A tryptophan, the only one in this sequence of Kinase-associated protein B from Bacillales, sat on a strand in the site addressed by a nanobody (VHH). The site also held a nonpolar patch of prolines and leucine, several lysines, and loops bearing serine and histidine.

Target sequence: MKKVQAPYKSGIYIGEPMEEKGDKTLIKVLAVSKHPNQGDLHHPKSTDVPLFHERKALAENEKVWVPTALAQEYEGEVPDYKASLREALDRLEEKLKNEQNEYGEKALKNIETLKQDYHL

Starting nanobody: DVQLVESGGGLVQPGGSLRLSCAASGFTSSIDGESWFRQAPGKEREFIGAIIVDEGITYYADSEKGRFTISRDNSKNTLYLQMNSLRPEDTAVYYCAANNPDSAFFESELDYWGQGTLVTVSS

Co-folded model of the target and the binder:
Amino acid sequence: MKKVQAPYKSGIYIGEPMEEKGDKTLIKVLAVSKHPNQGDLHHPKSTDVPLFHERKALAENEKVWVPTALAQEYEGEVPDYKASLREALDRLEEKLKNEQNEYGEKALKNIETLKQDYHL
Amino acid sequence: DVQLVESGGGLVQPGGSLRLSCAASGFTSSIDGESWFRQAPGKEREFIGAIIVDEGITYYADSEKGRFTISRDNSKNTLYLQMNSLRPEDTAVYYCAANNPDSAFFESELDYWGQGTLVTVSS
């Protein structure tokens, strides 16, 4: 079955295309390629906001609409969902450690909570 | 907030080339992806392509595959559109747009737009 890689709300996912409607494609999430960024989505990567949001990756088998033009054919092996989630979260954590600012500090606290939520 | 400023538009002959730039300023760390659109007189705005800033992954509309190339210089927060083999039907105002992480990349959800730069392809 054809697989695609597509962005969704700062995350990037490998998924199975389920349906096309107009210029959008419904995908079913199989793996996480990039974990979403943390914080207020109207002022991303900023701490000067009313609420600093925790953002979870899409769950395994969750279905979301993405623009068809951004659903790029994926030809690689689809990794195990939980393993992909762990790896994506680890990459985000390393990036945040290099930020060395207030945003990085707050986002790293979110990472610790996410590890618990994901049972990692 | 983020400000986007396009430049590089102008008059070019059919078959020519042009490179557009889109400089981002302000809270540029808030940008997740950037896109190019164009709008010809009397027509709906048309998607050209997009780039995911951190990953460098590019996407193109099927109609523009092969003639246009999107790139980004992350150190300058500048998006580029290289246009080759230009035709009179490429005449349009070209816009860059950017989204924050909460956007699903649909045109109606893009948070920031430039003012546009006019490209005229004519003898």

All structures and outcomes here were computed rather than measured, with each substitution judged from a prediction of the interface. Positions were numbered sequentially along each chain, without an antibody numbering scheme.

In the starting model, the nanobody's CDR3 placed F106 against that tryptophan, W65, and F105 against the target's P7 and L70. CDR2 approached the same patch and the target's lysines, while CDR1 met its loops. Each candidate was made from, and compared with, the parent sequence, meaning the best design up to that point.

D to K at position 32, in CDR1, ranked worse. The aspartate had rested against the target's S10, whereas the lysine variant could not be placed reliably. A long, positive side chain may have been unwelcome near the target's K9 and K34. The parent sequence kept D32.

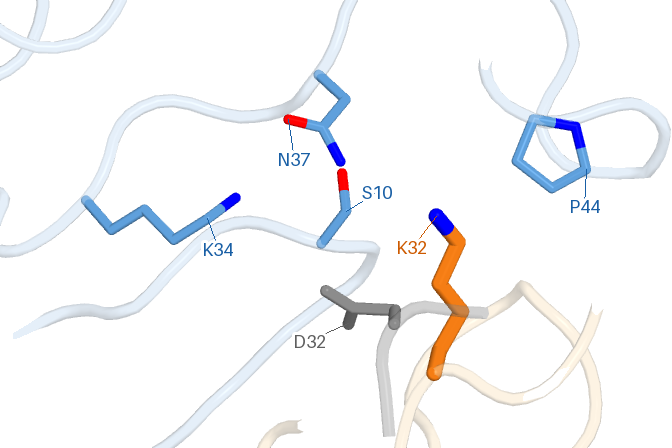
D to K at position 32 near target S10, K34, N37 and P44, with the old side chain in gray, the new one in orange and target residues in blue. Each close-up shows one of several predicted models, with close polar atoms joined by dashes; only those that persist from model to model count as bonds in the text.

A candidate combining E to D at position 55 with F to Q at position 106 ranked far worse. In CDR2, E55 had lain against target I12 and K34, while F106 in CDR3 had covered target K24, W65, V66 and P67. No dependable arrangement emerged for the variant. Trading a broad aromatic face for a polar amide was a likely cost, but the shorter acid could also have contributed. Neither substitution was kept.

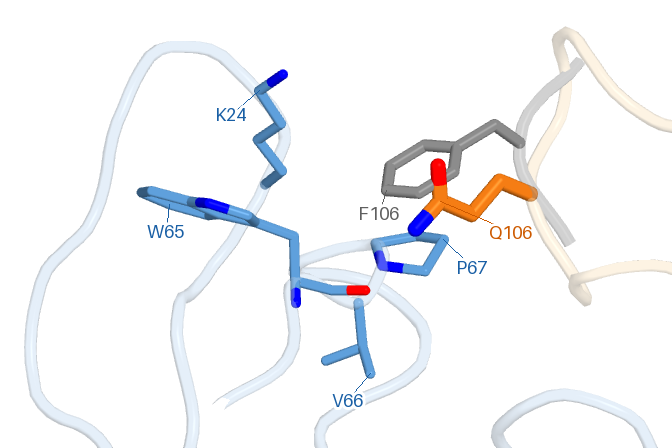
F to Q at position 106, laid onto the earlier design's pose beside target K24, W65, V66 and P67.

D to N at position 32 ranked better. Asparagine preserved the contact with the target's S10 and added a hydrogen bond to the backbone of K9, while the binder's E55 lost touch with target I12. Asparagine is about the size of aspartate, but its amide can donate a hydrogen bond, which probably suited this loop. N32 was carried forward.

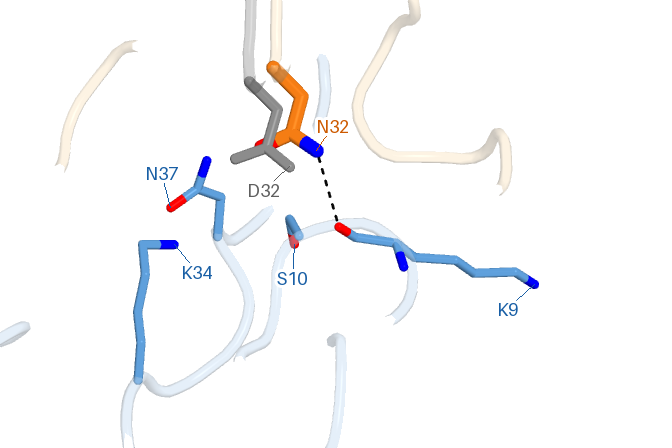
D to N at position 32, with target K9, S10, K34 and N37.

Y to R at position 59, in CDR2, produced a candidate that ranked far worse. Tyrosine had spanned the target's P7, L70 and Q72, and with arginine the nanobody's placement became uncertain. Proline and leucine offer a good surface for an aromatic ring and little to compensate a buried charge, which may explain the drop. Y59 stayed.

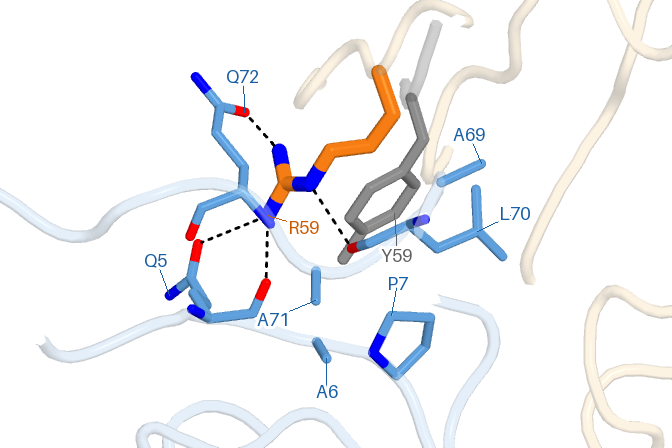
Y to R at position 59, with target residues including P7, A69, L70 and Q72.

Together, D to L at position 54 and D to P at position 102 ranked far worse. In the parent sequence, D54 of CDR2 formed a salt bridge with target K95, and D102 of CDR3 formed one with target R55 while lying near the like charge of target D40. The variant gave no trustworthy model of the complex. It lacked both acids, and proline may also have constrained CDR3, so the loss could not be assigned to either substitution. Both were dropped.

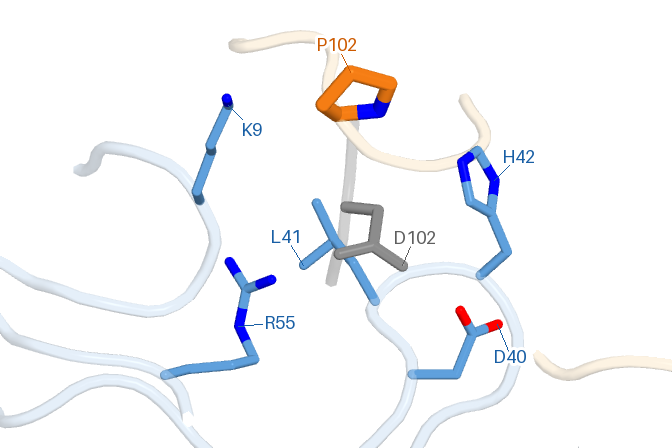
D to P at position 102, with target K9, D40, L41, H42 and R55.

With F to R at position 105, the design ranked far worse. This CDR3 ring had nestled among the target's P7, P67 and L70, but the arginine version found no convincing fit. As at position 59, a charged group was probably a poor match for the nonpolar patch, and the parent sequence was unchanged.

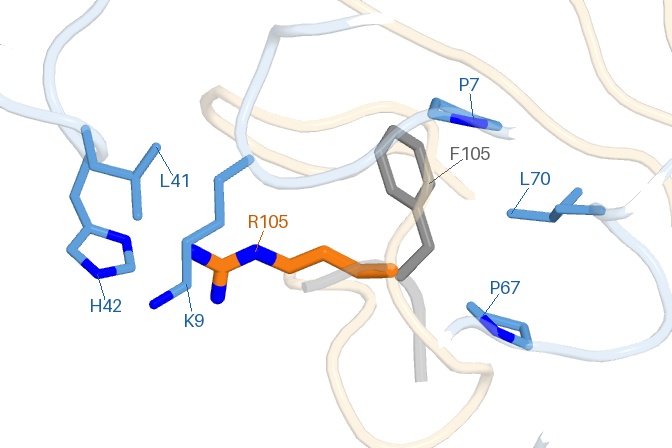
F to R at position 105, with target residues including P7, K9, P67 and L70.

F to L at position 27, in CDR1, ranked about the same. Both side chains only grazed the target's H42, and elsewhere the binder's E55 regained its contact with target I12. So peripheral a position apparently had little need of a ring. F27 was retained.

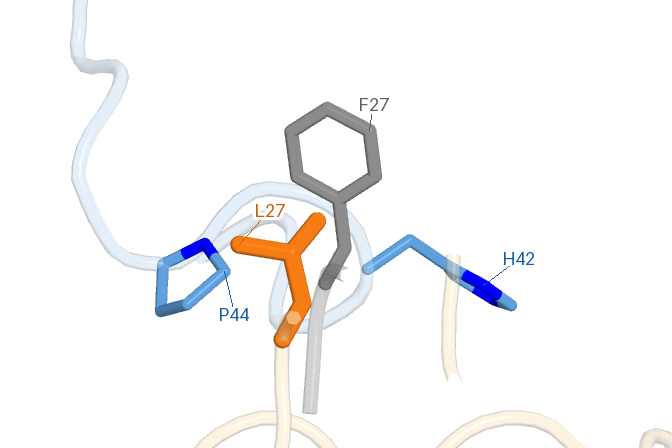
F to L at position 27, with target H42 and P44.

Two CDR2 substitutions, I to L at position 52 and D to E at position 54, ranked better as a pair. Leucine kept isoleucine's contact with target P7 and also reached I12, while glutamate maintained the salt bridge to target K95. Nearby, the binder's E55 gained a contact with target I12 and a salt bridge to K34, and the binder's T58 made a backbone hydrogen bond to target Q72. Different branching and a longer acid may have let CDR2 settle more closely, though neither was tested alone. Both entered the parent sequence.

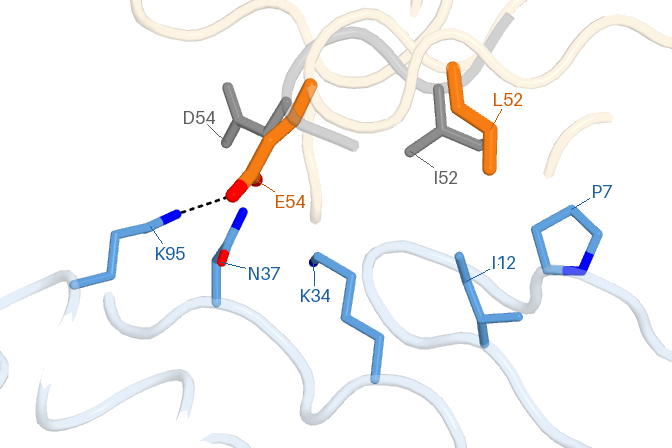
I to L at position 52 and D to E at position 54, with target P7, I12, K34, N37 and K95.

In CDR3, N to D at position 100 with F to A at position 105 ranked far worse. N100 had brushed target L41, and aspartate made no lasting contact. F105 had pressed against target P7 and L70, whereas alanine scarcely reached P67. The nanobody shifted, bringing its D102 against target K9 and its F106 against target D23. It lost the hydrogen bond from N32 to target K9, the backbone pairing of P101 with target S10, and the contact of F106 with target V66. Removing the ring plausibly unseated the loop, although the added charge may have played a part. The pair was discarded.

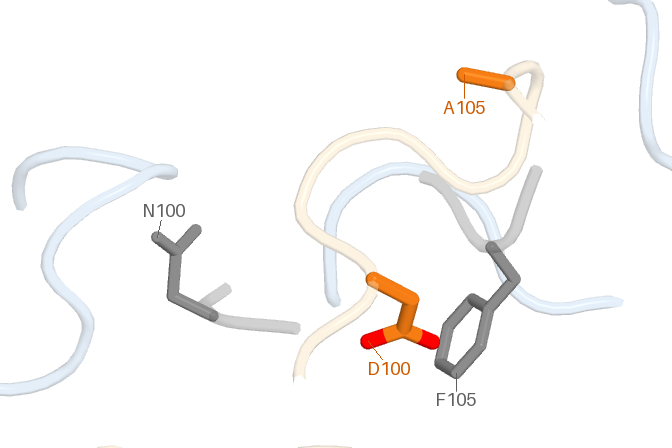
N to D at position 100 and F to A at position 105, with the old binder laid onto the new pose.

On its own, F to L at position 105 ranked worse. Leucine still met the target's L70 but no longer touched P7, and the backbone hydrogen bond between binder P101 and target S10 disappeared. Nonpolar character alone thus seemed insufficient, with the breadth of the ring probably needed to bridge the patch. Phenylalanine remained.

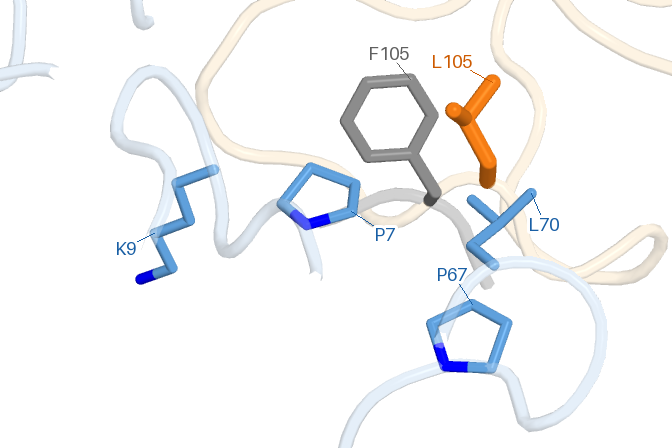
F to L at position 105, with target P7, K9, P67 and L70.

D to H at position 102 left the ranking essentially unchanged. Aspartate's salt bridge with target R55 gave way to a hydrogen bond and packing between histidine and the same arginine. A negative charge therefore appeared dispensable here, but the parent sequence kept D102.

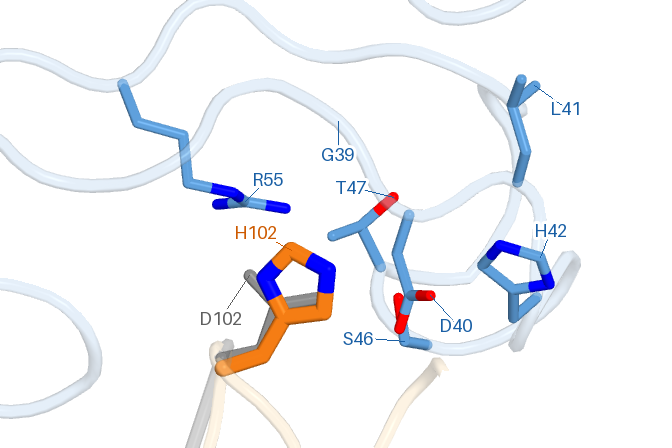
D to H at position 102, with target residues including D40, L41, H42 and R55.

The candidate carrying N to P at position 100 and Y to V at position 112, both in CDR3, ranked worse. Proline gave up asparagine's light touch on target L41, and neither residue at 112 engaged the target consistently. The binder's A104 gained a contact with target Y8, but its P101 lost the backbone hydrogen bond to target S10. Either substitution could have altered the shape of the loop, and neither was carried forward.

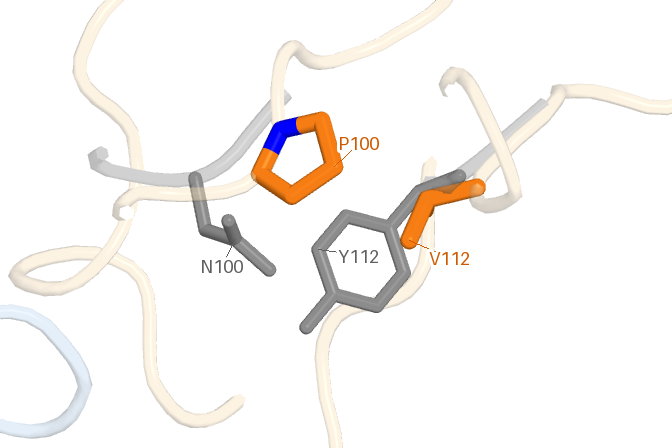
N to P at position 100 and Y to V at position 112, with the old binder laid onto the new pose.

F to Y at position 27 ranked level with the parent sequence. In these models both rings lay against target H43, and the added hydroxyl found no new partner. The substitution was not adopted.

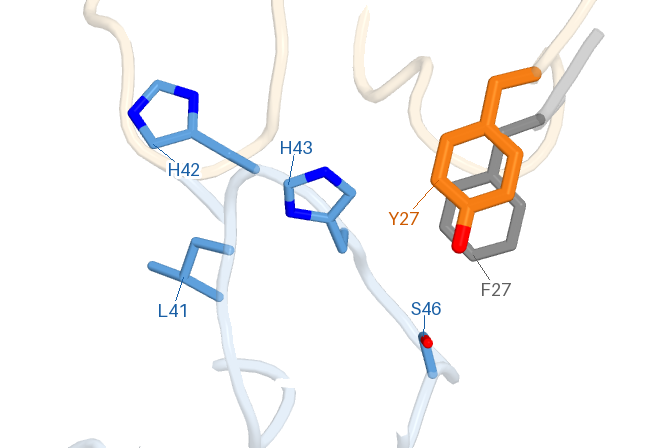
F to Y at position 27, with target L41, H42, H43 and S46.

A to G at position 104, in CDR3, ranked better. Alanine had made only glancing contact with target K9, and glycine had no persistent contact at all, so the contacts did not explain the gain. Glycine allows backbone angles that alanine disfavors, which might have eased the placement of the neighboring F105 and F106. G104 joined the parent sequence.

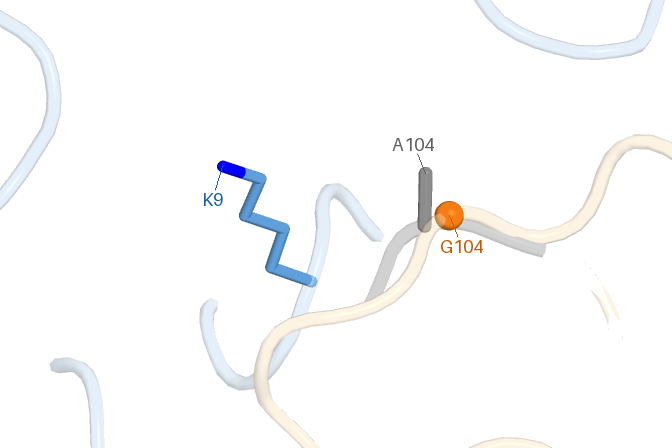
A to G at position 104, with target K9.

After N to L at position 100, the design ranked much as before. Asparagine had formed a hydrogen bond with target H42 in this parent sequence, while leucine made no regular contact. That bond apparently contributed little. N100 was left in place.

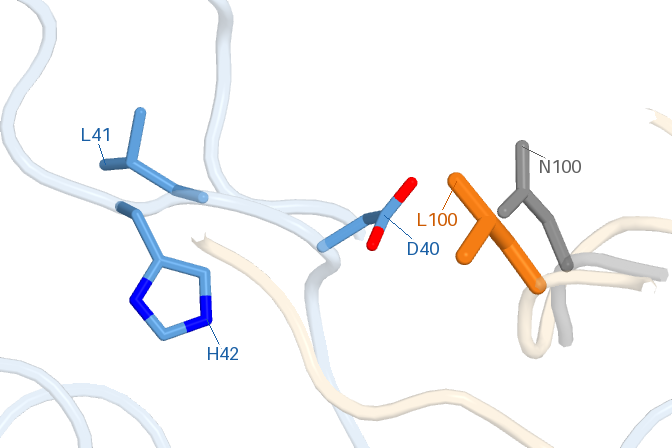
N to L at position 100, with target D40, L41 and H42.

D to G at position 102 made no appreciable difference to the ranking. Here aspartate had rested on target L41, and glycine merely skimmed K9 and L41. Together with the histidine result, this suggested that the earlier drop with L54 and P102 came from the change at 54 or from proline's backbone constraint, rather than from losing the acid at 102. The parent sequence stood.

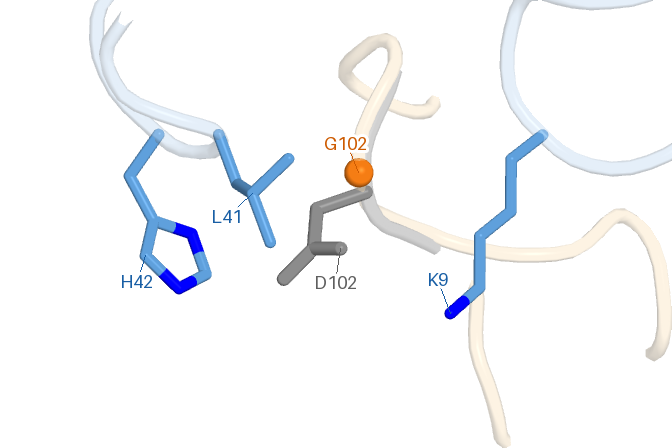
D to G at position 102, with target K9, L41 and H42.

The best design overall carried D to N at position 32, I to L at position 52, D to E at position 54 and A to G at position 104. It ranked far better than the starting nanobody, and its interface was predicted with confidence.

Final nanobody: DVQLVESGGGLVQPGGSLRLSCAASGFTSSINGESWFRQAPGKEREFIGAILVEEGITYYADSEKGRFTISRDNSKNTLYLQMNSLRPEDTAVYYCAANNPDSGFFESELDYWGQGTLVTVSS

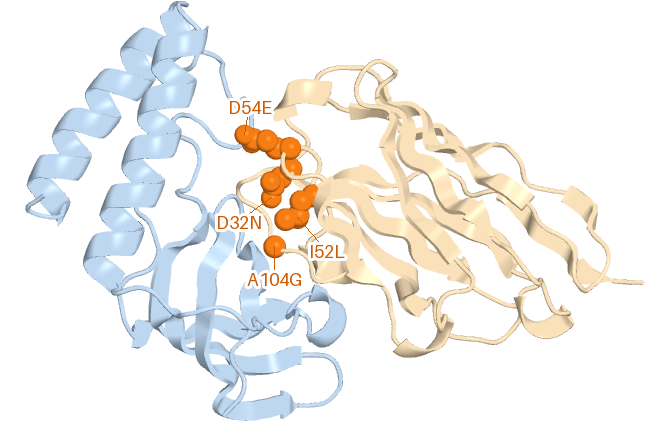
The whole final complex, with the target in pale blue, the binder in pale orange and the side chains that differ from the start as orange spheres.

Overall, the predictions favored a binder that laid aromatic rings on the target's nonpolar surface: Y59 and F105 over P7 and L70, and F106 beside W65, although F106 was changed only as part of a pair. Around this core they favored a small hydrogen bond donor at 32 for the backbone of target K9, and glycine at 104. Leucine at 52 and glutamate at 54 were preferred together, in a CDR2 whose acids at 54 and 55 met target K95 and K34. Binder positions 27, 100 and 102 tolerated the single substitutions tried. The predictions disfavored positive charge at 32, 59 or 105 and smaller side chains at 105, and, less certainly because the changes came in pairs, losing the acid at 54 or placing proline at 100 or 102.